The target is an ABM domain-containing protein from Actinomycetes, and the sequence used here may be just one domain of it. Its binding site spans a helical stretch, the loop that follows, and neighbouring strands.

Target sequence: MVMSMHWAEATPEQYDTVRDAVRWEEIPAAGGQMHVAWFDAQGLHVTDVWESQQAFETFFAERLAPAIQKAGITGAPDTSFHPLHRRHIAPDVSGAA

The binder is a nanobody, with this starting sequence: QVQLVESGGGMVQPGGSLRLSCAASGFTFSNYIMSWVRRAPGKGPEWVSTIFGGSDLTYYADSVKGRFTISRDNAKNTLYLQMNSLKPEDTALYYCARGMPFNTSSRGSAHWGQGTQVTVSS

Co-folded model of the target and the binder:
Amino acid sequence: MVMSMHWAEATPEQYDTVRDAVRWEEIPAAGGQMHVAWFDAQGLHVTDVWESQQAFETFFAERLAPAIQKAGITGAPDTSFHPLHRRHIAPDVSGAA
Amino acid sequence: QVQLVESGGGMVQPGGSLRLSCAASGFTFSNYIMSWVRRAPGKGPEWVSTIFGGSDLTYYADSVKGRFTISRDNAKNTLYLQMNSLKPEDTALYYCARGMPFNTSSRGSAHWGQGTQVTVSS
């Protein structure tokens, strides 16, 4: 499953606060496979790959949502799920950038 | 365009029940997390409940747990809120929202409907 999220109100500093609190790079989410995040004039954009929609929803409810609340991020992350057509990662790409 | 149209509000006595509906169009409803948000007179928006599209996972504000039940019918593109044991403090304009609002002091960029009024008074 591909997850698409857009969050106009989230800032780079707030994203980093949530990442530091949740530590999803050190304590991987069950079923999480890929995470890409970027910012533009429209706010935070995320593209994830998950084993299932339920795996993301469990991670969100148990770990992500509490950290978002503490970070004071406002608004509603607009989140949708789509069938994965194809995933490819270059052989030398690993870890966090 | 994304459209969210709430209905089912009204006046009810304390302890009463209401069922709100939200008709969704302009997007693939089953792909999205959906929420209810309310705004009491003179106050900012308060998150009420969230339902995920791919599971029965539901989430509630502490103030409504055990009294309110969120549900959805993906075949009808409709979101529901069953409200039981209503209290005067539940009096608000209730909005259907796409996404899961956090720390909301305003709508922000979220897709919200126009709201349906719920009034609980004796």

All structures here are predicted, and every outcome is computed from them rather than measured.

In the starting model, the binder's CDR1 loop lies along the target strand from Thr79 to Phe81, and CDR2 faces the helix bearing target Glu57 and Phe60. CDR3 reaches across the target loop around Ala76. This design is the first running best.

## Design 1

What happens when the binder takes on G54K/R98L/N103L? The combination is predicted to weaken binding. Originally, the backbone of binder Gly54 hydrogen-bonds to target Gln54 and Glu57, binder Arg98 forms a salt bridge with target Asp78, and binder Asn103 bonds to the backbone of target Gln69 and Ile73. Leucine side chains can supply neither of the last two interactions. That may explain the loss, although the variant has no reliable pose to inspect.

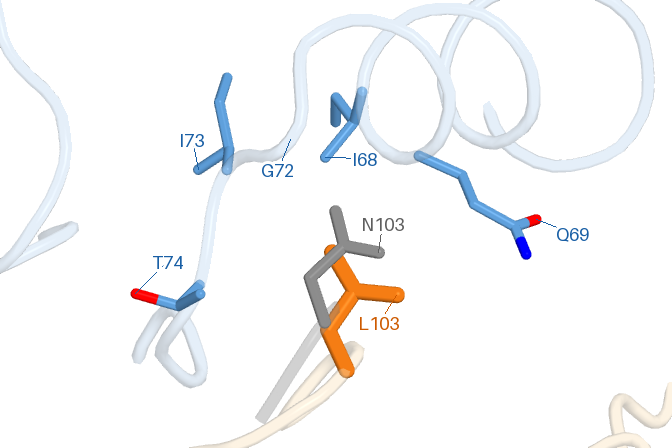
The N103L mutation is shown with the old side chain in gray, the new one in orange, and target residues including Gln69, Ile73 and Thr74 in blue. The close-ups each come from a single predicted structure, whose polar contacts are dashed; the text goes by what most predictions agree on, which may be fewer bonds.

## Design 2

How does G54N/G99I/H111K compare with the start? It comes out behind in the prediction. Binder Gly99 and His111 only graze the target between Ala76 and Asp78, while binder Gly54 bonds through its backbone. The variant cannot be placed with confidence, but replacing two glycines may crowd the loops or restrict their shapes.

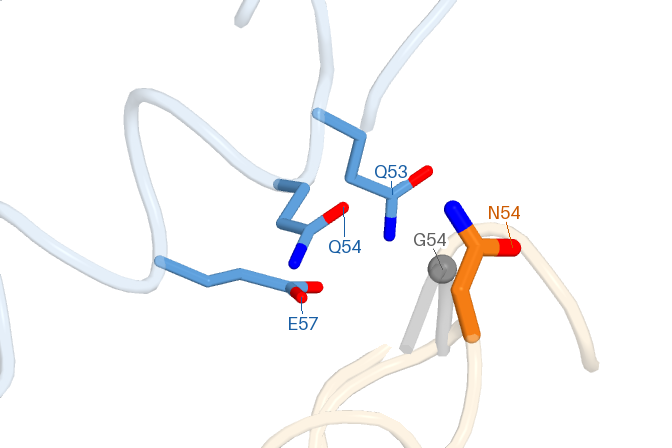
G54N is shown beside target Gln53, Gln54 and Glu57.

## Design 3

Does N31T/P101G/G108D help or hurt? These mutations are predicted to destabilize the complex. In the running best, binder Asn31 bonds to and rests against target Phe81, binder Pro101 meets target Ala76, and binder Gly108 brushes target Glu9. An aspartate near that glutamate could be repelled, though the new pose is too uncertain to single out a cause.

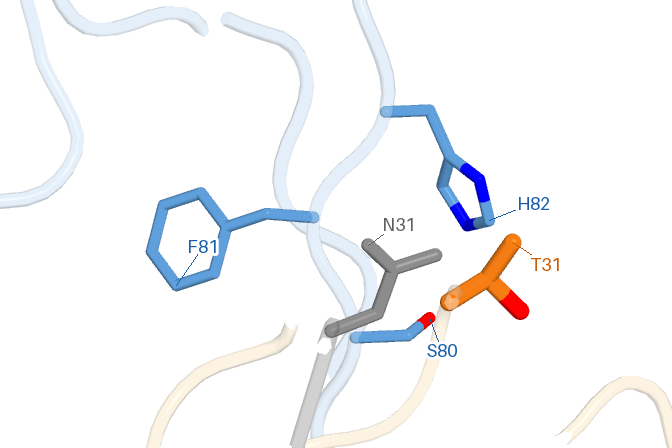
N31T is shown with target Ser80, Phe81 and His82.

## Design 4

What does F52L do on its own? It is predicted to diminish binding, so the start remains the running best. Binder Phe52 lies against target Glu57 and Phe60. No dependable pose emerges with leucine, which is still hydrophobic but smaller and branched. The inference is that this patch suits a broad, flat ring.

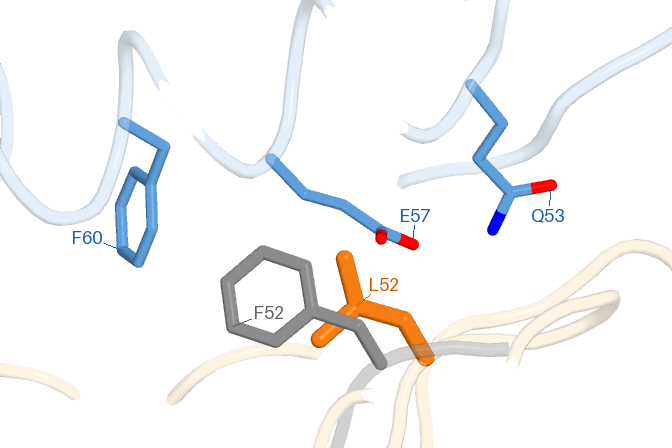
F52L is shown near target Gln53, Glu57 and Phe60.

## Design 5

Where does I33V/S55T/S109F land? It comes out far ahead in the prediction and becomes the running best. Binder Val33 keeps the contact that isoleucine makes with target Thr79 and adds a hydrogen bond between their backbones. Binder position 109 exchanges serine's bonds to target Glu9 for a phenyl ring against target Ala76. Binder Thr55 gives up serine's contacts with target Gln54 and Glu57.

Elsewhere, binder Asn31 gains target His82 while losing one bond to target Phe81, and binder Phe52 now reaches that same Phe81. Closer strand pairing and added nonpolar contact plausibly outweigh the lost polar bonds, but no single mutation can take the credit.

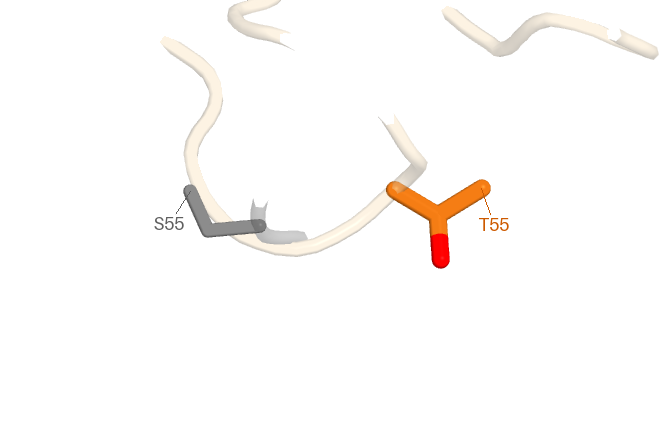
S55T is shown with the old binder laid onto the new pose and no target residue close enough to draw.

## Design 6

With those three mutations carried forward, what follows from Y32G/M100L/N103E? The set is predicted to weaken binding greatly, and it yields no trustworthy pose. Binder Tyr32 normally covers target Asp78 and Ser80, a contact that glycine has no side chain to make. Binder Met100 fits among target Phe60, Pro77 and Thr79, where branched leucine may settle less easily. Binder Asn103 has only slight contact at this stage.

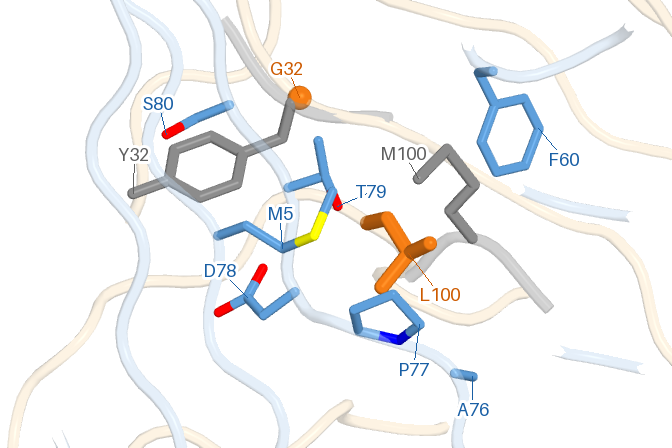
M100L and Y32G are laid onto the earlier design's pose, with target residues including Phe60, Pro77, Asp78, Thr79 and Ser80.

## Design 7

Which way does S105G move things? It is predicted to strengthen binding and joins the running best. Binder Ser105 has no consistent target contact, and Gly105 merely skims target Thr74. Nearby, however, binder Phe102 gains a backbone hydrogen bond with target Gly75. Glycine allows backbone angles that other residues resist, so it may help CDR3 settle against the target.

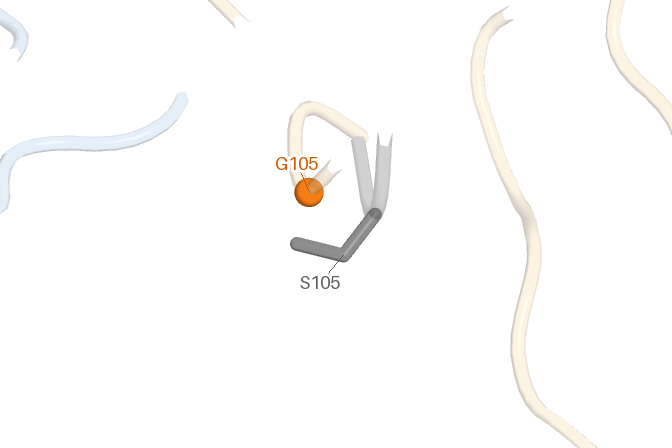
S105G is shown with no target residue near enough to be drawn.

## Design 8

How does the binder fare with N31L/F52R/F109D? It falls far behind in the prediction. In the running best, binder Asn31 hydrogen-bonds to target His82, binder Phe52 contacts target Glu57, Phe60 and Phe81, and binder Phe109 covers target Ala76. The variant's placement is unresolved, but removing a polar bond and putting charges on two largely nonpolar patches are likely costs.

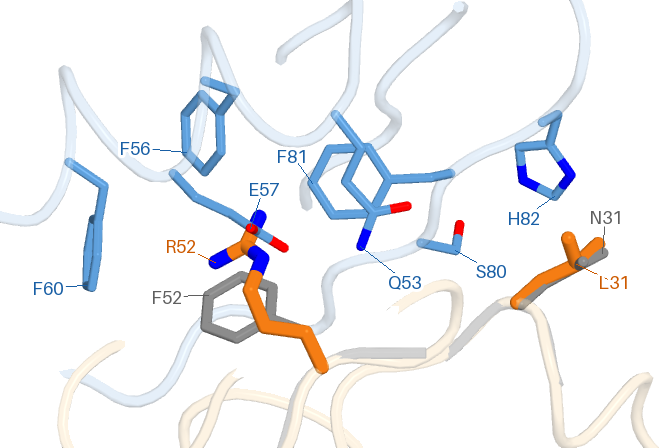
F52R and N31L are laid onto the earlier design's pose, with target residues including Glu57, Phe60, Phe81 and His82.

## Design 9

What is the effect of Y32A alone? It is predicted to destabilize the complex severely. Binder Tyr32 rests on target Asp78 and Ser80, whereas alanine holds no lasting contact. The whole pose shifts: binder Asn31 leaves target Phe81 and His82 and bonds to target Gln53, while CDR2 picks up contacts on the helix. The tyrosine therefore seems to keep CDR1 aligned with the target strand.

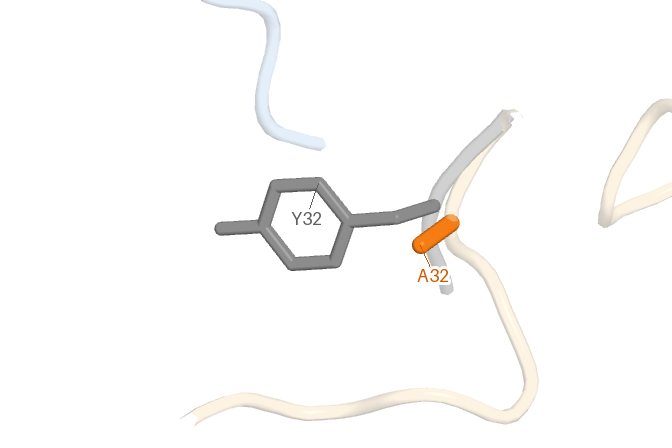
Y32A is shown with the old binder laid onto the new pose and no target residue within drawing range.

## Design 10

And what of an alanine in CDR3, P101A? This mutation is predicted to boost binding and is carried forward. Alanine touches target Ala76 more lightly than proline does, so the benefit probably arises nearby. Binder Met100 gains contact with target Pro77, binder Phe102 with target Ala65, and binder Arg107 pairs its backbone with target Thr74. Removing proline's constraint may let the loop fit better overall, even though Phe102 loses two backbone bonds.

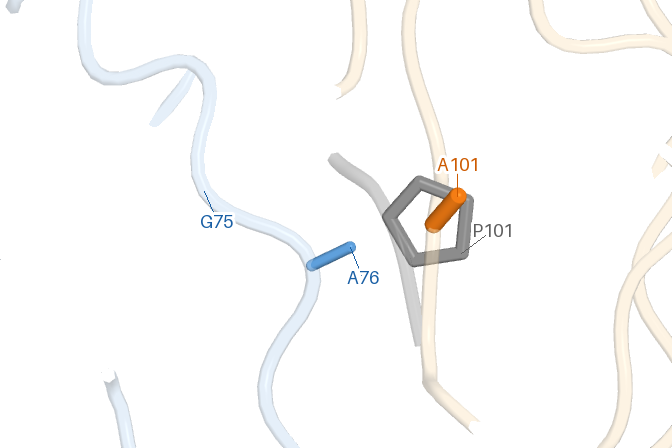
P101A is shown next to target Gly75 and Ala76.

## Design 11

What comes of G53L/A101I/F109L? Together they are predicted to diminish binding sharply. Binder Leu53 lies against target Gln53 and Phe81, replacing glycine's backbone bond to that glutamine, and binder Ile101 and Leu109 both contact target Ala76. Yet binder Arg107 loses its backbone bonds to target Thr74 and Ala76. The added bulk may disturb backbone pairing that is worth more than the new contacts.

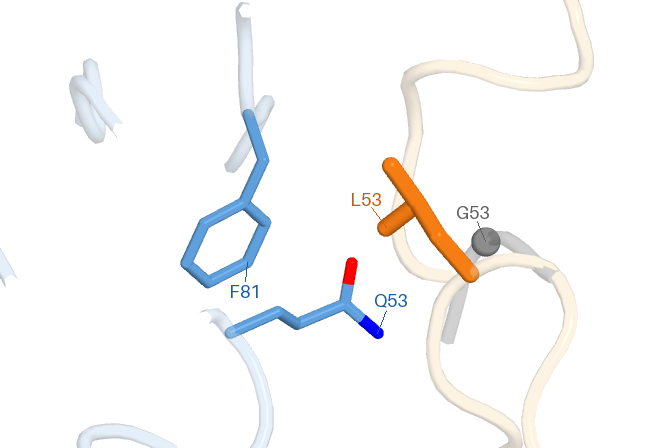
G53L is shown with target Gln53 and Phe81.

## Design 12

How does M100I/A101P/F109S, which restores two starting residues, turn out? It finishes far behind the running best in the prediction. Binder Met100 spans target Phe56, Phe60, Pro77 and Thr79, while isoleucine keeps only the Phe60 contact and the backbone bond to Pro77. Binder Pro101 sits against target Ala76 again and binder Ser109 recovers its bonds to target Glu9, but binder Arg107 loses both backbone bonds. The recovered contacts appear to be a poor exchange.

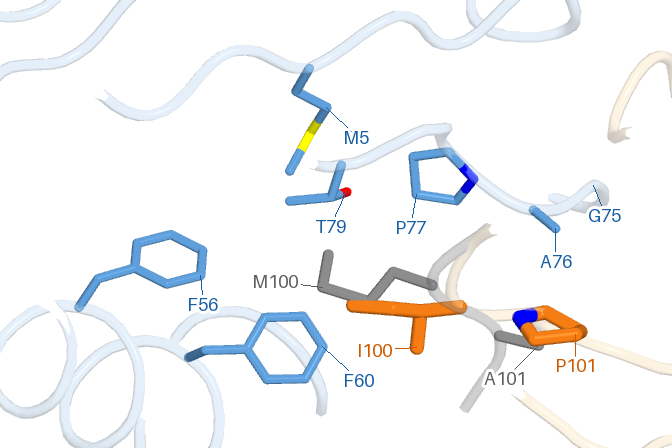
M100I and A101P are shown among target residues including Phe56, Phe60, Ala76, Pro77 and Thr79.

## Design 13

What should we expect from Y59D/R98I/N103T? The trio is predicted to weaken binding substantially, leaving no credible pose. Beforehand, binder Tyr59 contacts target Phe60, binder Arg98 pairs with target Asp78, and binder Asn103 leans on target Gln69. Losing the salt bridge and placing a charge beside a phenyl ring could each contribute.

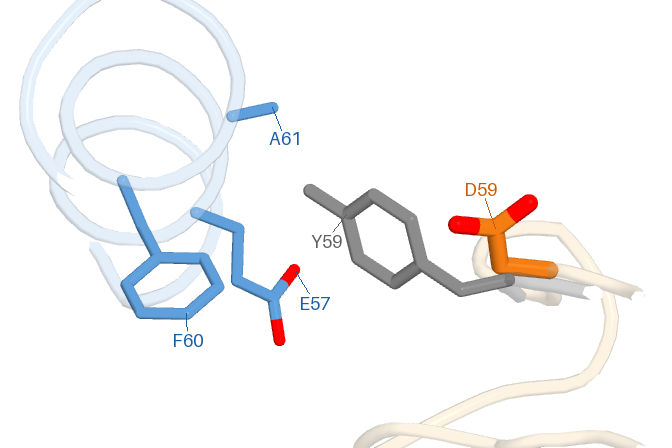
Y59D is shown near target Glu57, Phe60 and Ala61.

## Design 14

Is N103G a gain or a loss? It is predicted to diminish binding. Binder Asn103 rests against target Gln69, which glycine hardly reaches, and a new contact between binder Val33 and target Phe81 apparently does not compensate. Unlike the serine removed at binder position 105, this side chain has a contact to lose.

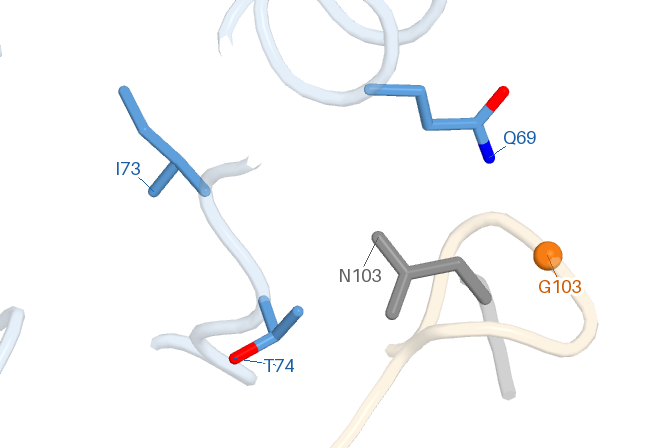
N103G is shown with target Gln69, Ile73 and Thr74.

## Design 15

How does the complex respond to T55L/F102I/T104G? The mutations are predicted to stabilize it, and all three enter the running best. Binder Ile102 retains phenylalanine's contacts with target Phe60, Ala65 and Ile68, and adds packing and a backbone bond to target Gln69. It no longer reaches target Trp7, which binder Met100 takes over while leaving target Thr79.

Binder Leu55, like the threonine before it, has no steady partner, and binder Gly104 only just meets target Thr74. Binder Leu57 and Tyr59 gain contacts with target Ala61 and Ala65, respectively. A closer fit along the helical face is a reasonable explanation, though the three effects cannot be separated.

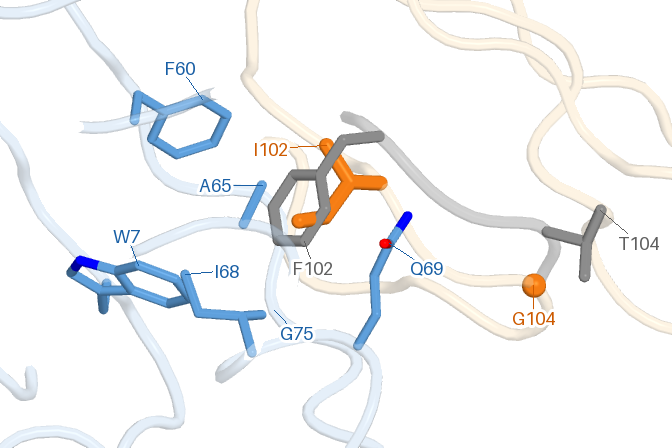
F102I and T104G are shown with target Trp7, Phe60, Ala65, Ile68, Gln69 and Gly75.

## Design 16

What happens when F52H exchanges one ring for another? The design comes out behind in the prediction. Binder His52 hydrogen-bonds to target Glu57 but loses phenylalanine's packing against target Glu57, Phe60 and Phe81. Binder Leu57 and Tyr59 also lose helix contacts. Despite some gains elsewhere, a smaller, polar ring seems less suited to this aromatic patch.

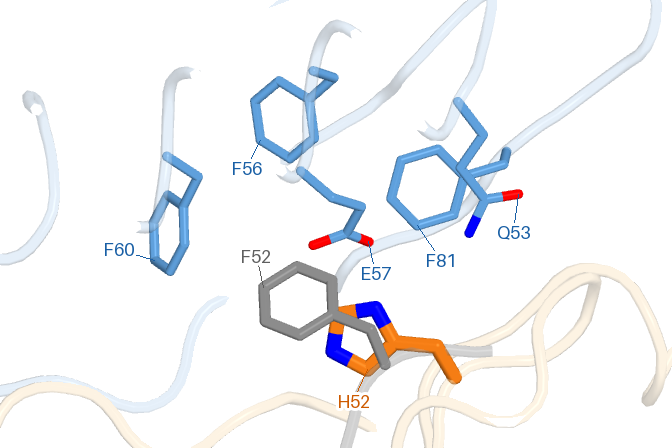
F52H is shown among target Gln53, Phe56, Glu57, Phe60 and Phe81.

## Design 17

Where does R98K/G99Y/N103D leave the binder? The set is predicted to destabilize the complex greatly, and its pose is uncertain. Lysine keeps the charge of binder Arg98 but may not reproduce its salt bridge to target Asp78. Tyrosine may be too large where binder Gly99 skims target Ala76, Pro77 and Asp78. Binder Asn103 bonds to the backbone of target Ile68 and Ile73, and a charged aspartate side chain cannot donate hydrogen bonds as asparagine does.

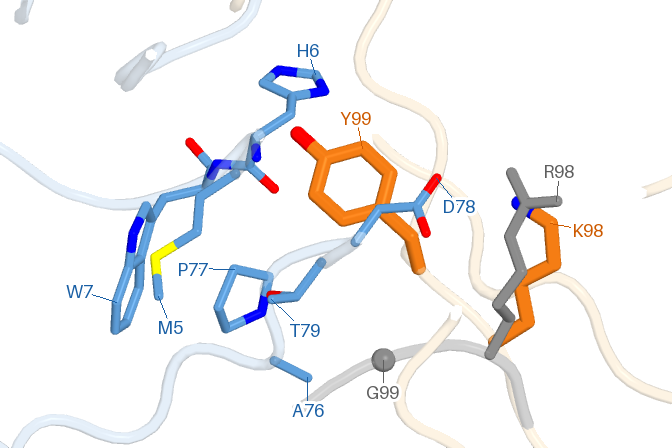
G99Y and R98K are laid onto the earlier design's pose, with target residues including Trp7, Ala76, Pro77 and Asp78.

## What the predictions favor

The overall best is design 15, which carries I33V/S55L/P101A/F102I/T104G/S105G/S109F relative to the start. It comes out far ahead of the starting design in the prediction, with a confidently modelled interface.

Its sequence is: QVQLVESGGGMVQPGGSLRLSCAASGFTFSNYVMSWVRRAPGKGPEWVSTIFGGLDLTYYADSVKGRFTISRDNAKNTLYLQMNSLKPEDTALYYCARGMAINGGSRGFAHWGQGTQVTVSS

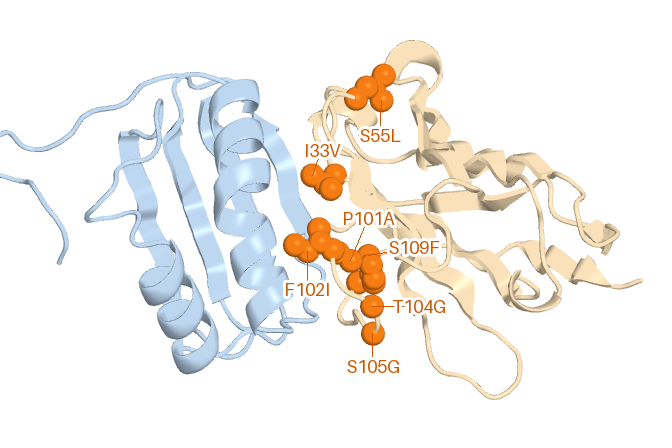
The final complex is shown with the target in pale blue, the binder in pale orange, and side chains that differ from the start as orange spheres.

The predictions favor a binder that pairs its backbone with the target's loop and strand. Binder Asn31, Val33 and Met100 bond in this way to target Phe81, Thr79 and Pro77, respectively, and binder Arg107 to target Thr74 and Ala76. Binder Tyr32 appears to hold CDR1 in register, while small residues at binder positions 101 and 105, alanine and glycine, each improve predicted binding.

Around target Phe60, the preference is for hydrophobic binder side chains: a phenyl ring at 52, tyrosine at 59, flexible methionine at 100 and isoleucine at 102. The favored binder also sets Phe109 against target Ala76, keeps Arg98 opposite target Asp78, and offers the Asn103 amide to the target backbone. Of these, only positions 52 and 103 are tested singly, so the others are less certain.

The predictions argue against trimming binder Tyr32 or Asn103, or replacing binder Phe52 with a smaller or more polar residue. More tentatively, they disfavor charges on the nonpolar patches, larger residues at binder Gly53, Gly54 and Gly99, and extra side-chain contact gained at the expense of the backbone pairing along the target's loop and strand.